Mutations in a minibinder for a phage head-tail adapter protein

The target is the phage head-tail adapter protein from Lactococcus raffinolactis, possibly one domain of it.

Target sequence: MATFFVERYAEVGLNRLKEPIYQWQRDSDPVNGWFDMLTGDEASSTNSFIAESSHIFVTEDVTLDISSQCRLYNNKSGLTFEITYVDNPVELDHHLEIYCKRVV

Starting binder sequence: SEREEELRELKKELRESKEGYAAYLPYYNEAKEEYEEFVRERRRRRGRGRSEEEEEEIEQRLKEQVESYERVLKFFERRMKRLRREIAELQ

The predicted pose of the binder on its target:
């Protein structure tokens, strides 16, 4: 099992010119799931976002508010992963498949 | 030792992966049975009942559900194979 925190790019205030300041904000609650590298099978996907991904995160938190505009942070490793695609089938009751790649 | 600690961690990960596979297998089996039943019933009633468009949409949704659970099972299966290999290399 791996634990991640969702980060969201959000307005946190205004600068001196009344222009929005945006920063990555880390959710306080962790998300647990299974995290591993993708294999060659996914690299042949017709979905280009999946094909360019290096990792997948599978979580049973089906109510998680998450999209490709978010990223994943692992506080144990200190690594951040950019979300490329979220497979969130409306009819599934049990899991999300979150495709991602490491932020350099 | 570092070797013994690494082996212990790999065995823990293998156990967790087996548990994940076991947890998802019944979901996959139920989804597959539902899909296959729908396909059989759709074939039997072709030309009667719901529109062909509605039937295709339902069938596709059920198929996607099966494929999603299958991907999760394959994920655990590949993970278990890797972990077993790594454990064998340390023993």
């Amino acid at each position: 099992m791996a634990t991640f925190f969702v980060e969201r790019y959000a307005e946190v205030g205004l600068n001196r010119l009344k222009e929005p300041i945006y920063q990555w904000q880390r959710d306080s609650d962790p998300v647990n799931g299974w995290f591993d590298m993708l294999t060659g099978d996914e690299a042949s996907s017709t979905n280009s976002f999946i094909a360019e991904s290096s990792h997948i995160f599978v979580t049973e938190d089906v109510t998680l508010d998450i999209s490709s505009q978010c990223r994943l942070y692992n506080n144990k490793s200190g690594l951040t992963f950019e979300i490329t695609y979220v497979d969130n089938p409306v009819e599934l009751d049990h899991h999300l498949e979150i495709y991602c790649k490491r932020v350099v | 030792s570092e070797r013994e600690e690494e082996l212990r961690e790999l065995k823990k990960e293998l156990r967790e992966s087996k548990e994940g596979y076991a947890a998802y297998l019944p979901y996959y089996n139920e989804a597959k049975e539902e899909y296959e039943e729908f396909v059989r019933e759709r074939r039997r009633r072709r030309g009667r009942g719901r529109s062909e468009e509605e039937e295709e949409e339902i069938e596709q949704r059920l198929k996607e559900q099966v494929e999603s659970y299958e991907r999760v099972l394959k994920f655990f299966e590949r993970r278990m194979k890797r972990l077993r290999r790594e454990i064998a290399e340390l023993q």

Nothing here was tested in the laboratory: the structures and the effects on binding alike were computed by a model.

The first mutant was made from the starting design, which served as the reference, and carried three mutations in the binder's second helix: glutamine 65 to glutamate, lysine 74 to arginine and arginine 79 to serine. It was predicted to weaken binding, and the reference stayed. In the reference, Gln65 packed on the target's Leu92, Lys74 had no steady contact, and Arg79 formed a salt bridge with the target's Asp36 and a hydrogen bond to the backbone of its Phe35. The model could not place the mutant reliably, so the contacts do not show which change mattered.

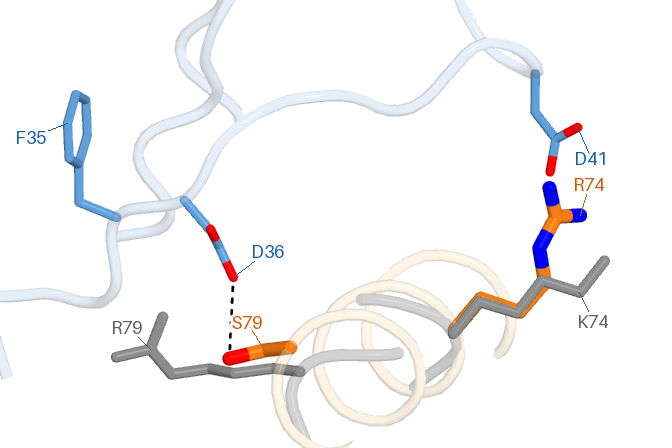
Arginine 79 to serine and lysine 74 to arginine, with the target's Phe35, Asp36 and Asp41; the old side chains are gray, the new ones orange and the target's residues blue. Each close-up shows one of several predicted models, with close polar atoms joined by dashes; the text follows the consensus of the predictions, so the two can differ.

The second mutant combined serine 68 to threonine with phenylalanine 75 to asparagine, both in helix 2. The modelled interface deteriorated sharply, and the reference was kept. Ser68 had hydrogen-bonded to the target's His95 and Glu97, while Phe75 had packed on its Trp34, Asp36 and Ile56. The mutant's own pose was uncertain. A small polar asparagine probably fills an aromatic ring's place poorly, though the threonine changed alongside it.

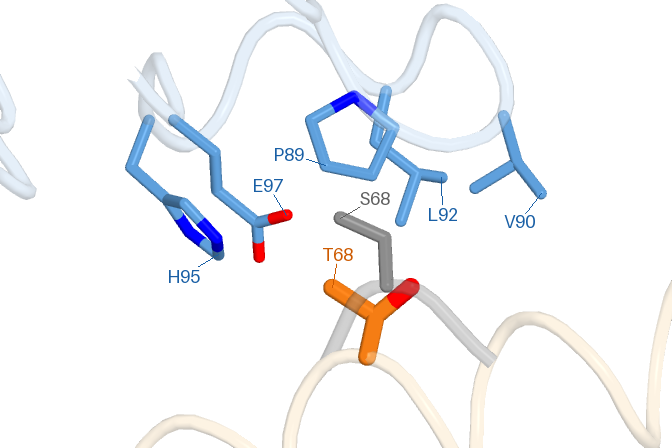
Serine 68 to threonine, with the target's Pro89, Val90, Leu92, His95 and Glu97.

Next came alanine 23 to serine in helix 1 and glutamate 64 to methionine in helix 2. This mutant was predicted to strengthen binding and became the new reference. Neither original residue had a steady contact with the target, and Ser23 made none either. Met64, however, packed on the target's Val90. Exchanging a charge for a hydrophobic side chain beside a hydrophobic valine is a likely reason for the gain.

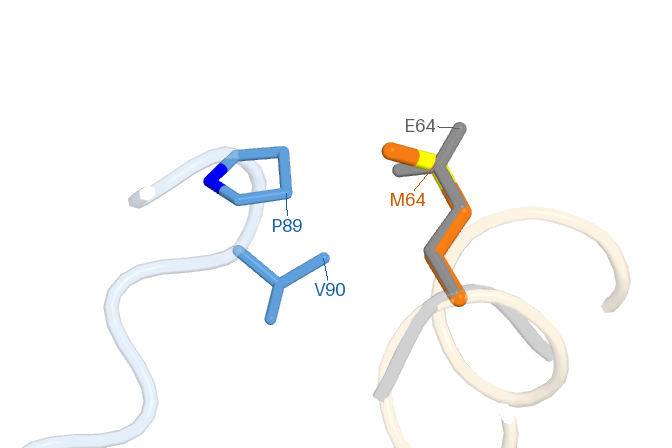
Glutamate 64 to methionine, with the target's Pro89 and Val90.

Three helix 2 mutations followed: tyrosine 69 to leucine, phenylalanine 76 to serine and arginine 78 to isoleucine. The mutant was predicted to weaken binding greatly, so it was set aside. Tyr69 had packed on the target's Leu92, His94 and His95, Phe76 on its Trp34, and Arg78 on its Thr39, with a salt bridge to its Glu42. No dependable pose showed what replaced these contacts. Small, polar Ser76 probably offered Trp34 too little surface, but the three effects cannot be separated.

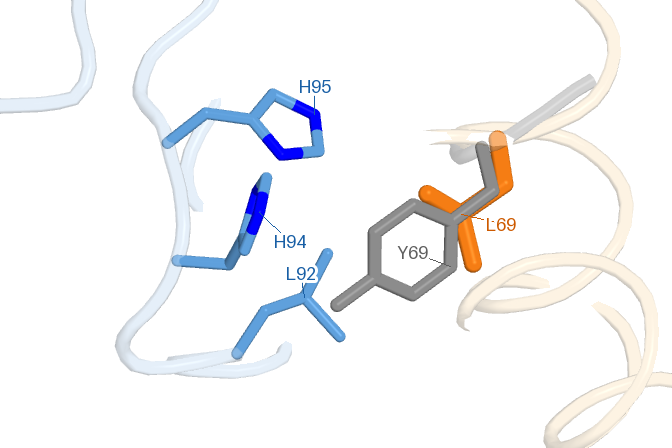
Tyrosine 69 to leucine, laid onto the earlier design's pose, with the target's Leu92, His94 and His95.

The next mutant carried serine 17 to threonine in helix 1, with valine 72 to leucine and arginine 79 to serine in helix 2. The modelled interface improved, and this became the reference. Thr17, like Ser17, only grazed the target's Trp34. Leu72 kept Val72's packing on the target's His95 and added its Val58. Ser79 gave up the salt bridge but hydrogen-bonded to Asp36. Elsewhere, the binder's Ser68 lost its hydrogen bonds to His95 and Glu97. Leucine's larger hydrophobic surface may have helped, but it was not tested alone.

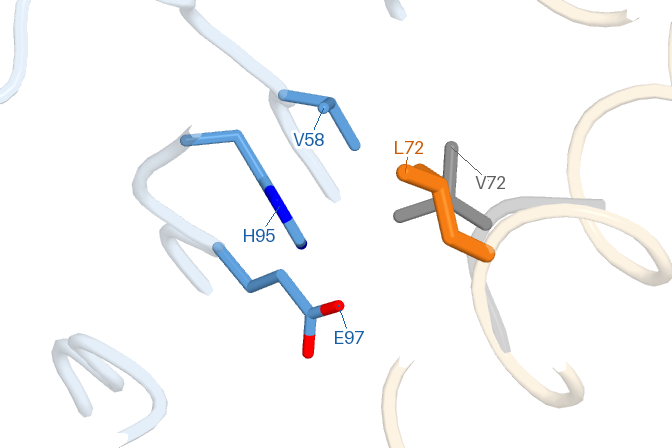
Valine 72 to leucine, with the target's Val58, His95 and Glu97.

Four mutations were then combined: glutamate 13 to leucine in helix 1, and arginine 61 to lysine, leucine 72 to methionine and phenylalanine 75 to methionine in helix 2. Predicted binding weakened greatly, leaving the reference unchanged. Leu13 lost a marginal contact with the target's Phe35, whereas Lys61 gained a salt bridge with its Glu91. Met72 held on to Val58 and His95. Met75 still packed on Trp34 and Asp36 but no longer on Ile56 or Val58. The lost aromatic ring at 75 is a plausible contributor.

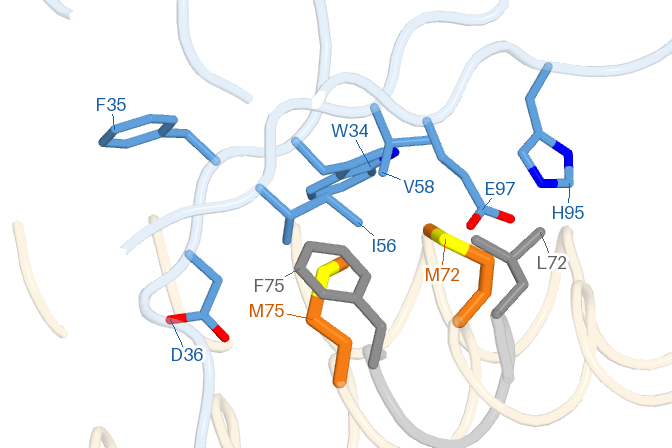
Phenylalanine 75 to methionine and leucine 72 to methionine, with the target's Trp34, Phe35, Asp36, Ile56, Val58, His95 and Glu97.

The following mutant paired arginine 71 to aspartate with phenylalanine 75 to isoleucine, both in helix 2. The modelled interface deteriorated severely, and the mutant was not carried forward. Arg71 had only brushed the target's Asp87, while Phe75 had packed on its Trp34, Asp36, Ile56 and Val58. The new pose could not be trusted. Aspartate puts a negative charge near acidic Asp87, which probably did not help; isoleucine also removed the ring.

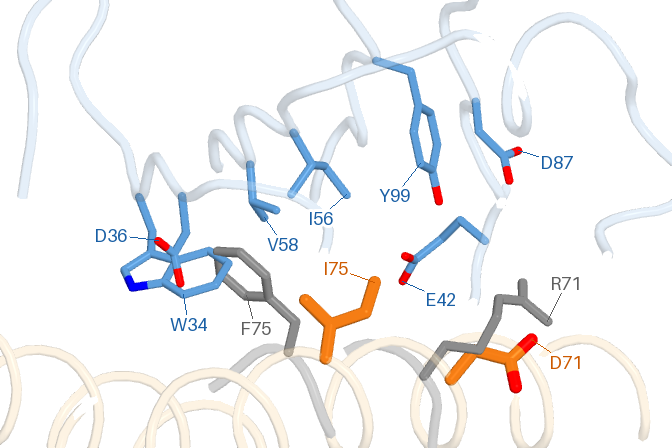
Phenylalanine 75 to isoleucine and arginine 71 to aspartate, with the target's Trp34, Asp36, Glu42, Ile56, Val58, Asp87 and Tyr99.

Glutamate 9 to aspartate and tyrosine 24 to serine, in helix 1, were then joined by arginine 71 to lysine in helix 2. This mutant was predicted to strengthen binding and became the reference. Asp9 gained a salt bridge with the target's Lys76. Ser24 merely touched His94, giving up Tyr24's packing on and hydrogen bond to Glu60 and its hydrogen bond to the backbone of His94. Lys71 formed a salt bridge with Glu97 and a hydrogen bond to Tyr99. That new charge pairing at 71 may have outweighed the loss at 24.

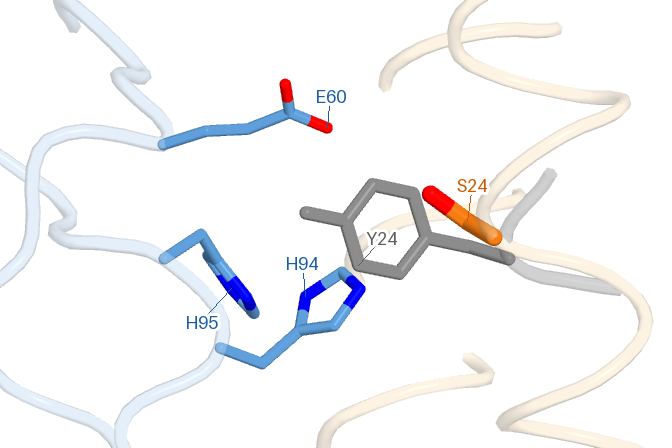
Tyrosine 24 to serine, with the target's Glu60, His94 and His95.

Another mutant carried arginine 44 to alanine and arginine 45 to glycine, near the end of helix 1, plus tyrosine 69 to phenylalanine in helix 2. Predicted binding was essentially unchanged, and the reference was retained. Positions 44 and 45 had no steady target contact before or after. Phe69 packed on the target's Leu92 and His94 just as Tyr69 had, which suggests that the ring matters more here than the hydroxyl.

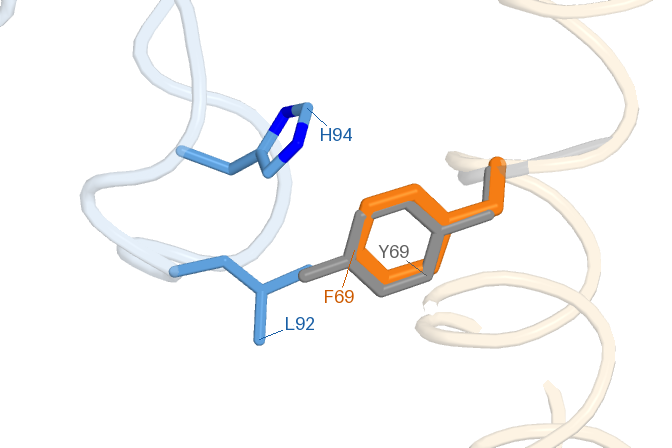
Tyrosine 69 to phenylalanine, with the target's Leu92 and His94.

Two helix 2 residues changed next: glutamine 65 to alanine and tyrosine 69 to asparagine. The mutant was predicted to weaken binding, so the reference stood. Gln65 had packed on the target's Val90 and Leu92, and Tyr69 on its Leu92 and His94; both replacements only skimmed those residues. The binder's Leu72 regained packing on Val58, evidently without making up the difference. The smaller side chains probably left too little contact surface.

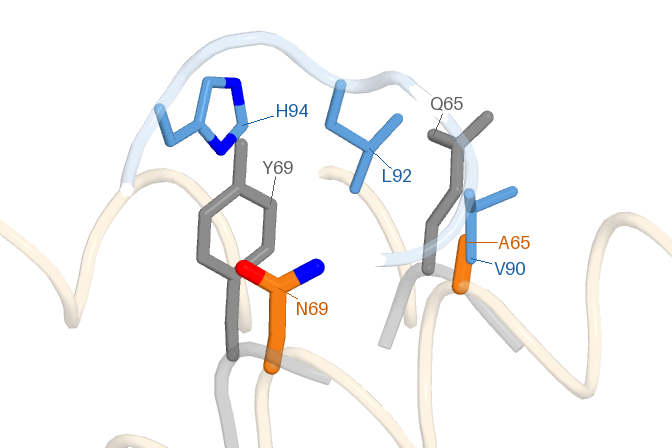
Tyrosine 69 to asparagine and glutamine 65 to alanine, with the target's Val90, Leu92 and His94.

Threonine 17 to serine and arginine 45 to glycine, in helix 1, were tried with lysine 74 to arginine in helix 2. The modelled interface deteriorated, and the mutant was dropped. Thr17 had come to pack on the target's Trp34 in this reference, but Ser17 scarcely met it. Positions 45 and 74 lacked steady contacts throughout. Serine's smaller side chain is a possible reason, though the other two mutations prevent a firm assignment.

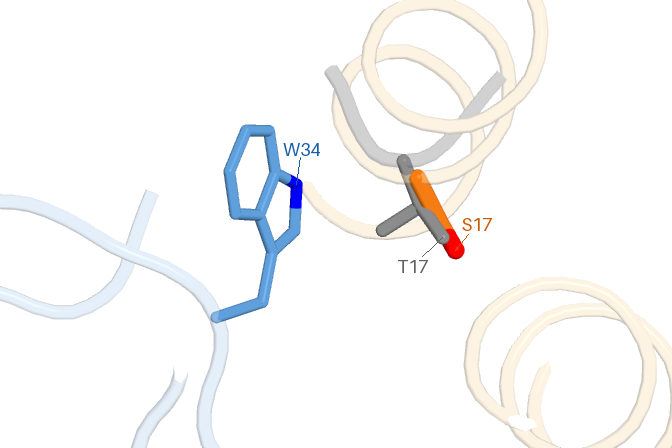
Threonine 17 to serine, with the target's Trp34.

The next mutant held tyrosine 27 to tryptophan in helix 1, and lysine 71 to phenylalanine and phenylalanine 75 to glutamate in helix 2. Predicted binding fell greatly, and the reference remained in place. Tyr27 had packed on the target's His94, Lys71 had paired with Glu97 and hydrogen-bonded to Tyr99, and Phe75 had packed on Trp34, Asp36, Ile56 and Val58. The mutant's pose was unreliable. Glutamate probably suits position 75 badly, being charged among hydrophobic residues and near acidic Asp36.

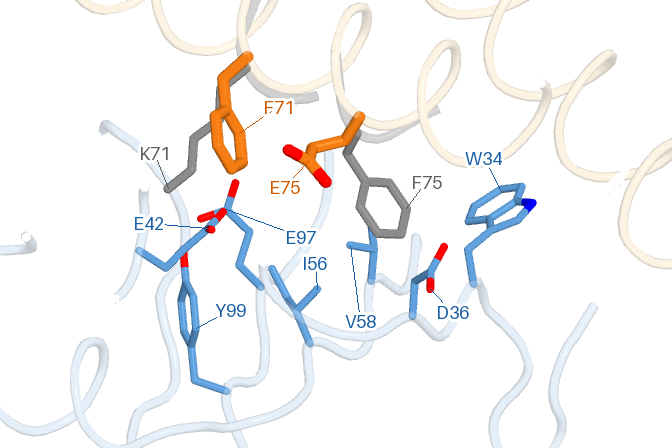
Phenylalanine 75 to glutamate and lysine 71 to phenylalanine, laid onto the earlier design's pose, with the target's Trp34, Asp36, Glu42, Ile56, Val58, Glu97 and Tyr99.

Serine 51 to threonine, in the loop, was combined with leucine 62 to lysine, glutamine 65 to glutamate and serine 68 to alanine in helix 2. The modelled interface improved, and this mutant became the reference. Positions 51 and 62 made no steady contact. Glu65 packed on the target's Val90 and Leu92 as Gln65 had, and Ala68 kept only faint contacts with Pro89, Val90 and Leu92. The binder's unchanged Arg61 gained packing on Val90 and a hydrogen bond to its backbone, while Arg78 lost its salt bridge with Glu42. The Arg61 contacts may explain the gain, but no single mutation can be credited.

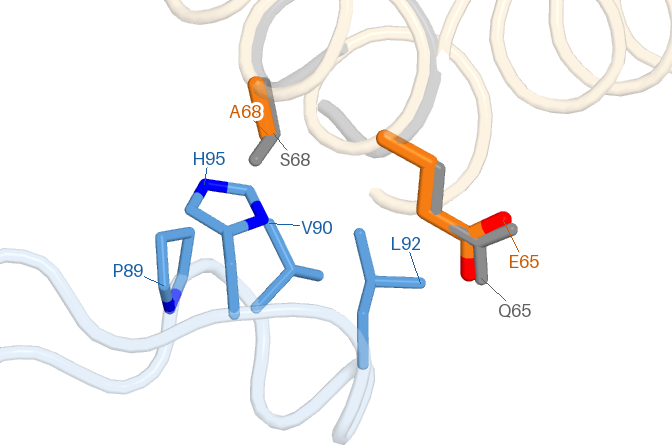
Glutamine 65 to glutamate and serine 68 to alanine, with the target's Pro89, Val90, Leu92 and His95.

Three neighbouring stretches of helix 2 were altered by lysine 71 to isoleucine, phenylalanine 75 to tyrosine and phenylalanine 76 to leucine. The mutant was predicted to weaken binding greatly and was not kept. Ile71 packed on the target's Glu97 but lost the salt bridge and the hydrogen bond to Tyr99. Tyr75 retained Asp36 and Ile56, lost Trp34 and Val58, and hydrogen-bonded to Glu42 and the backbone of Thr39. Leu76 still packed on Trp34. Isoleucine has no charge to pair with Glu97, a likely part of the loss.

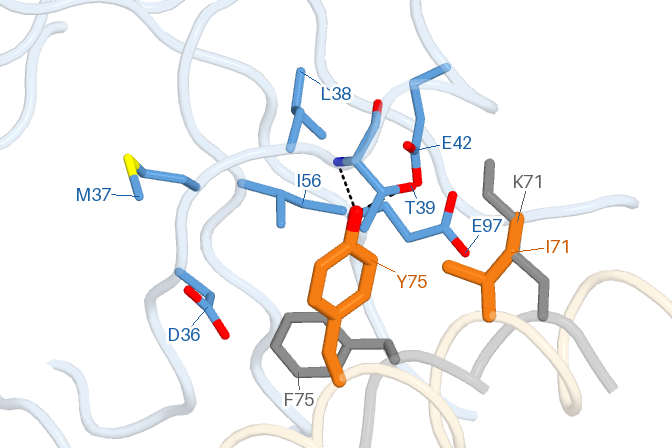
Phenylalanine 75 to tyrosine and lysine 71 to isoleucine, with the target's Asp36, Met37, Leu38, Thr39, Glu42, Ile56 and Glu97.

Tyrosine 69 to leucine, leucine 72 to glutamine and phenylalanine 76 to leucine made up another helix 2 mutant. Its modelled interface deteriorated severely, and the reference held. Tyr69 had packed on the target's Leu92 and His94, Leu72 on its His95, and Phe76 on its Trp34. With no credible pose, the replacements' contacts are unknown. Losing the ring at 69 and placing a polar side chain at 72 may both have hurt.

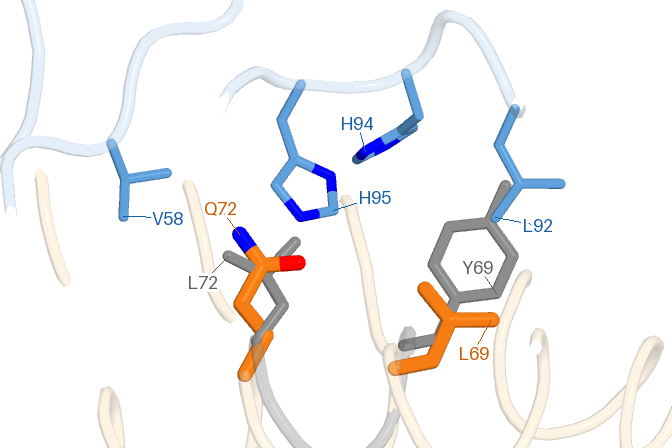
Leucine 72 to glutamine and tyrosine 69 to leucine, laid onto the earlier design's pose, with the target's Val58, Leu92, His94 and His95.

The next mutant brought glutamate 16 to tyrosine and glycine 20 to tryptophan in helix 1, with tyrosine 69 to valine and lysine 71 to histidine in helix 2. Binding was predicted to weaken greatly, and the reference was unchanged. Tyr16 packed on the target's Met1 and Trp34 and hydrogen-bonded to Glu60; Trp20 packed on Trp34, Glu60 and His94. Yet Val69 lost all steady contact, and His71 exchanged Lys71's salt bridge for hydrogen bonds to Glu42 and Glu97. Valine was probably too small to replace tyrosine, and the new aromatic contacts did not compensate.

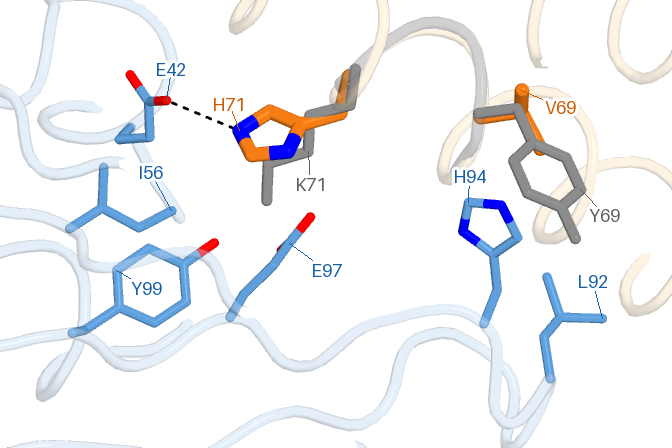
Lysine 71 to histidine and tyrosine 69 to valine, with the target's Glu42, Ile56, Leu92, His94, Glu97 and Tyr99.

Aspartate 9 to threonine in helix 1 was then paired with phenylalanine 76 to leucine in helix 2. Predicted binding stayed about the same, so the reference was kept. Thr9 lost the salt bridge with the target's Lys76, while Leu76 packed on Trp34 as Phe76 had. Leucine is also hydrophobic, which may be why it was tolerated. The salt bridge at 9 seems to add little.

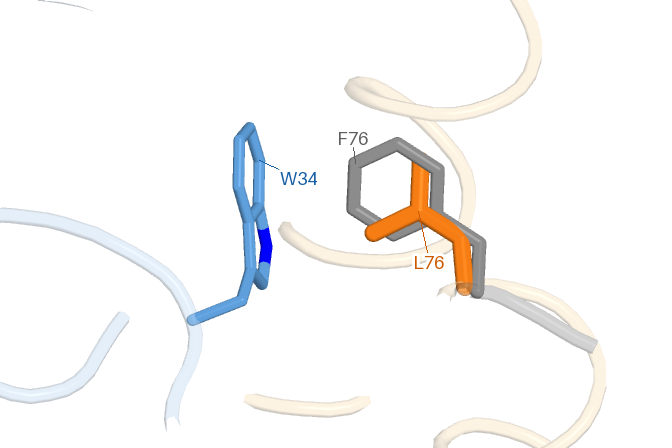
Phenylalanine 76 to leucine, with the target's Trp34.

The last mutant carried serine 24 to tyrosine in helix 1 and lysine 71 to arginine in helix 2. It was predicted to weaken binding, and the reference stood. Tyr24 packed on and hydrogen-bonded to the target's Glu60 and hydrogen-bonded to the backbone of His94. Arg71, however, only grazed Pro89, losing Glu97 and Tyr99. Because arginine is positive too, the lost contacts, rather than a lost charge, probably account for the damage.

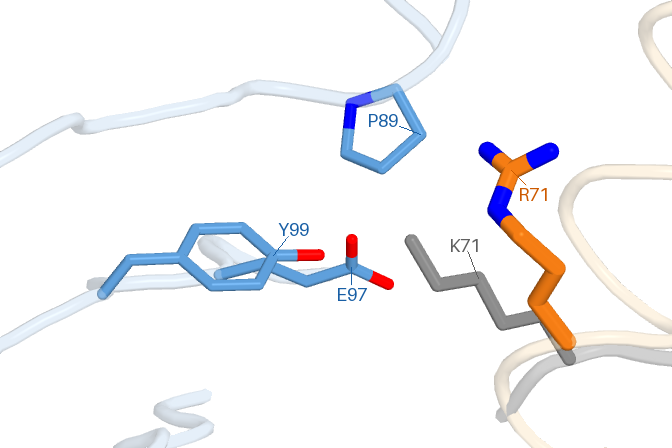
Lysine 71 to arginine, with the target's Pro89, Glu97 and Tyr99.

The best design overall was therefore the mutant that introduced Thr51, Lys62, Glu65 and Ala68, together with the mutations it had inherited. Its binding was predicted to be far stronger than the starting design's.

Final binder sequence: SEREEELRDLKKELRETKEGYASSLPYYNEAKEEYEEFVRERRRRRGRGRTEEEEEEIEQRKKMEVEAYEKLLKFFERSMKRLRREIAELQ

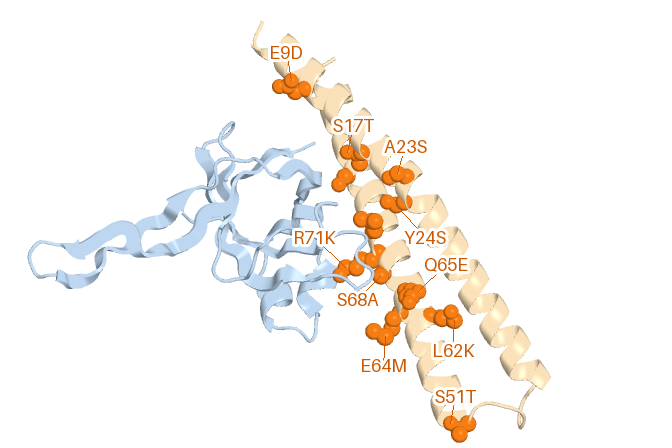
The whole final complex, with the target pale blue, the binder pale orange and the side chains that differ from the start shown as orange spheres.

The predictions favor a binder whose second helix carries most of the interface. Position 75 should keep phenylalanine against the target's Trp34, Asp36, Ile56 and Val58: asparagine, methionine, isoleucine, glutamate and tyrosine all appeared in much weaker mutants, though never alone. Position 69 wants an aromatic ring for Leu92 and His94; phenylalanine served as well as tyrosine, while leucine, asparagine and valine came with losses. Position 76 needs a hydrophobic side chain for Trp34, and leucine seems acceptable. Position 71 favors lysine, which reaches Glu97 and Tyr99; even arginine did worse in company with another change. Hydrophobic side chains also look suitable at 64, beside Val90, and at 72, beside His95. In helix 1, threonine 17 may help by packing on Trp34, whereas the salt bridge from position 9 appears dispensable. What to avoid is polar or undersized residues at the packing positions, acidic ones at 71 and 75, and the assumption that added contacts elsewhere will repay their loss. Since most mutations were tested together, these remain tendencies, not proven rules.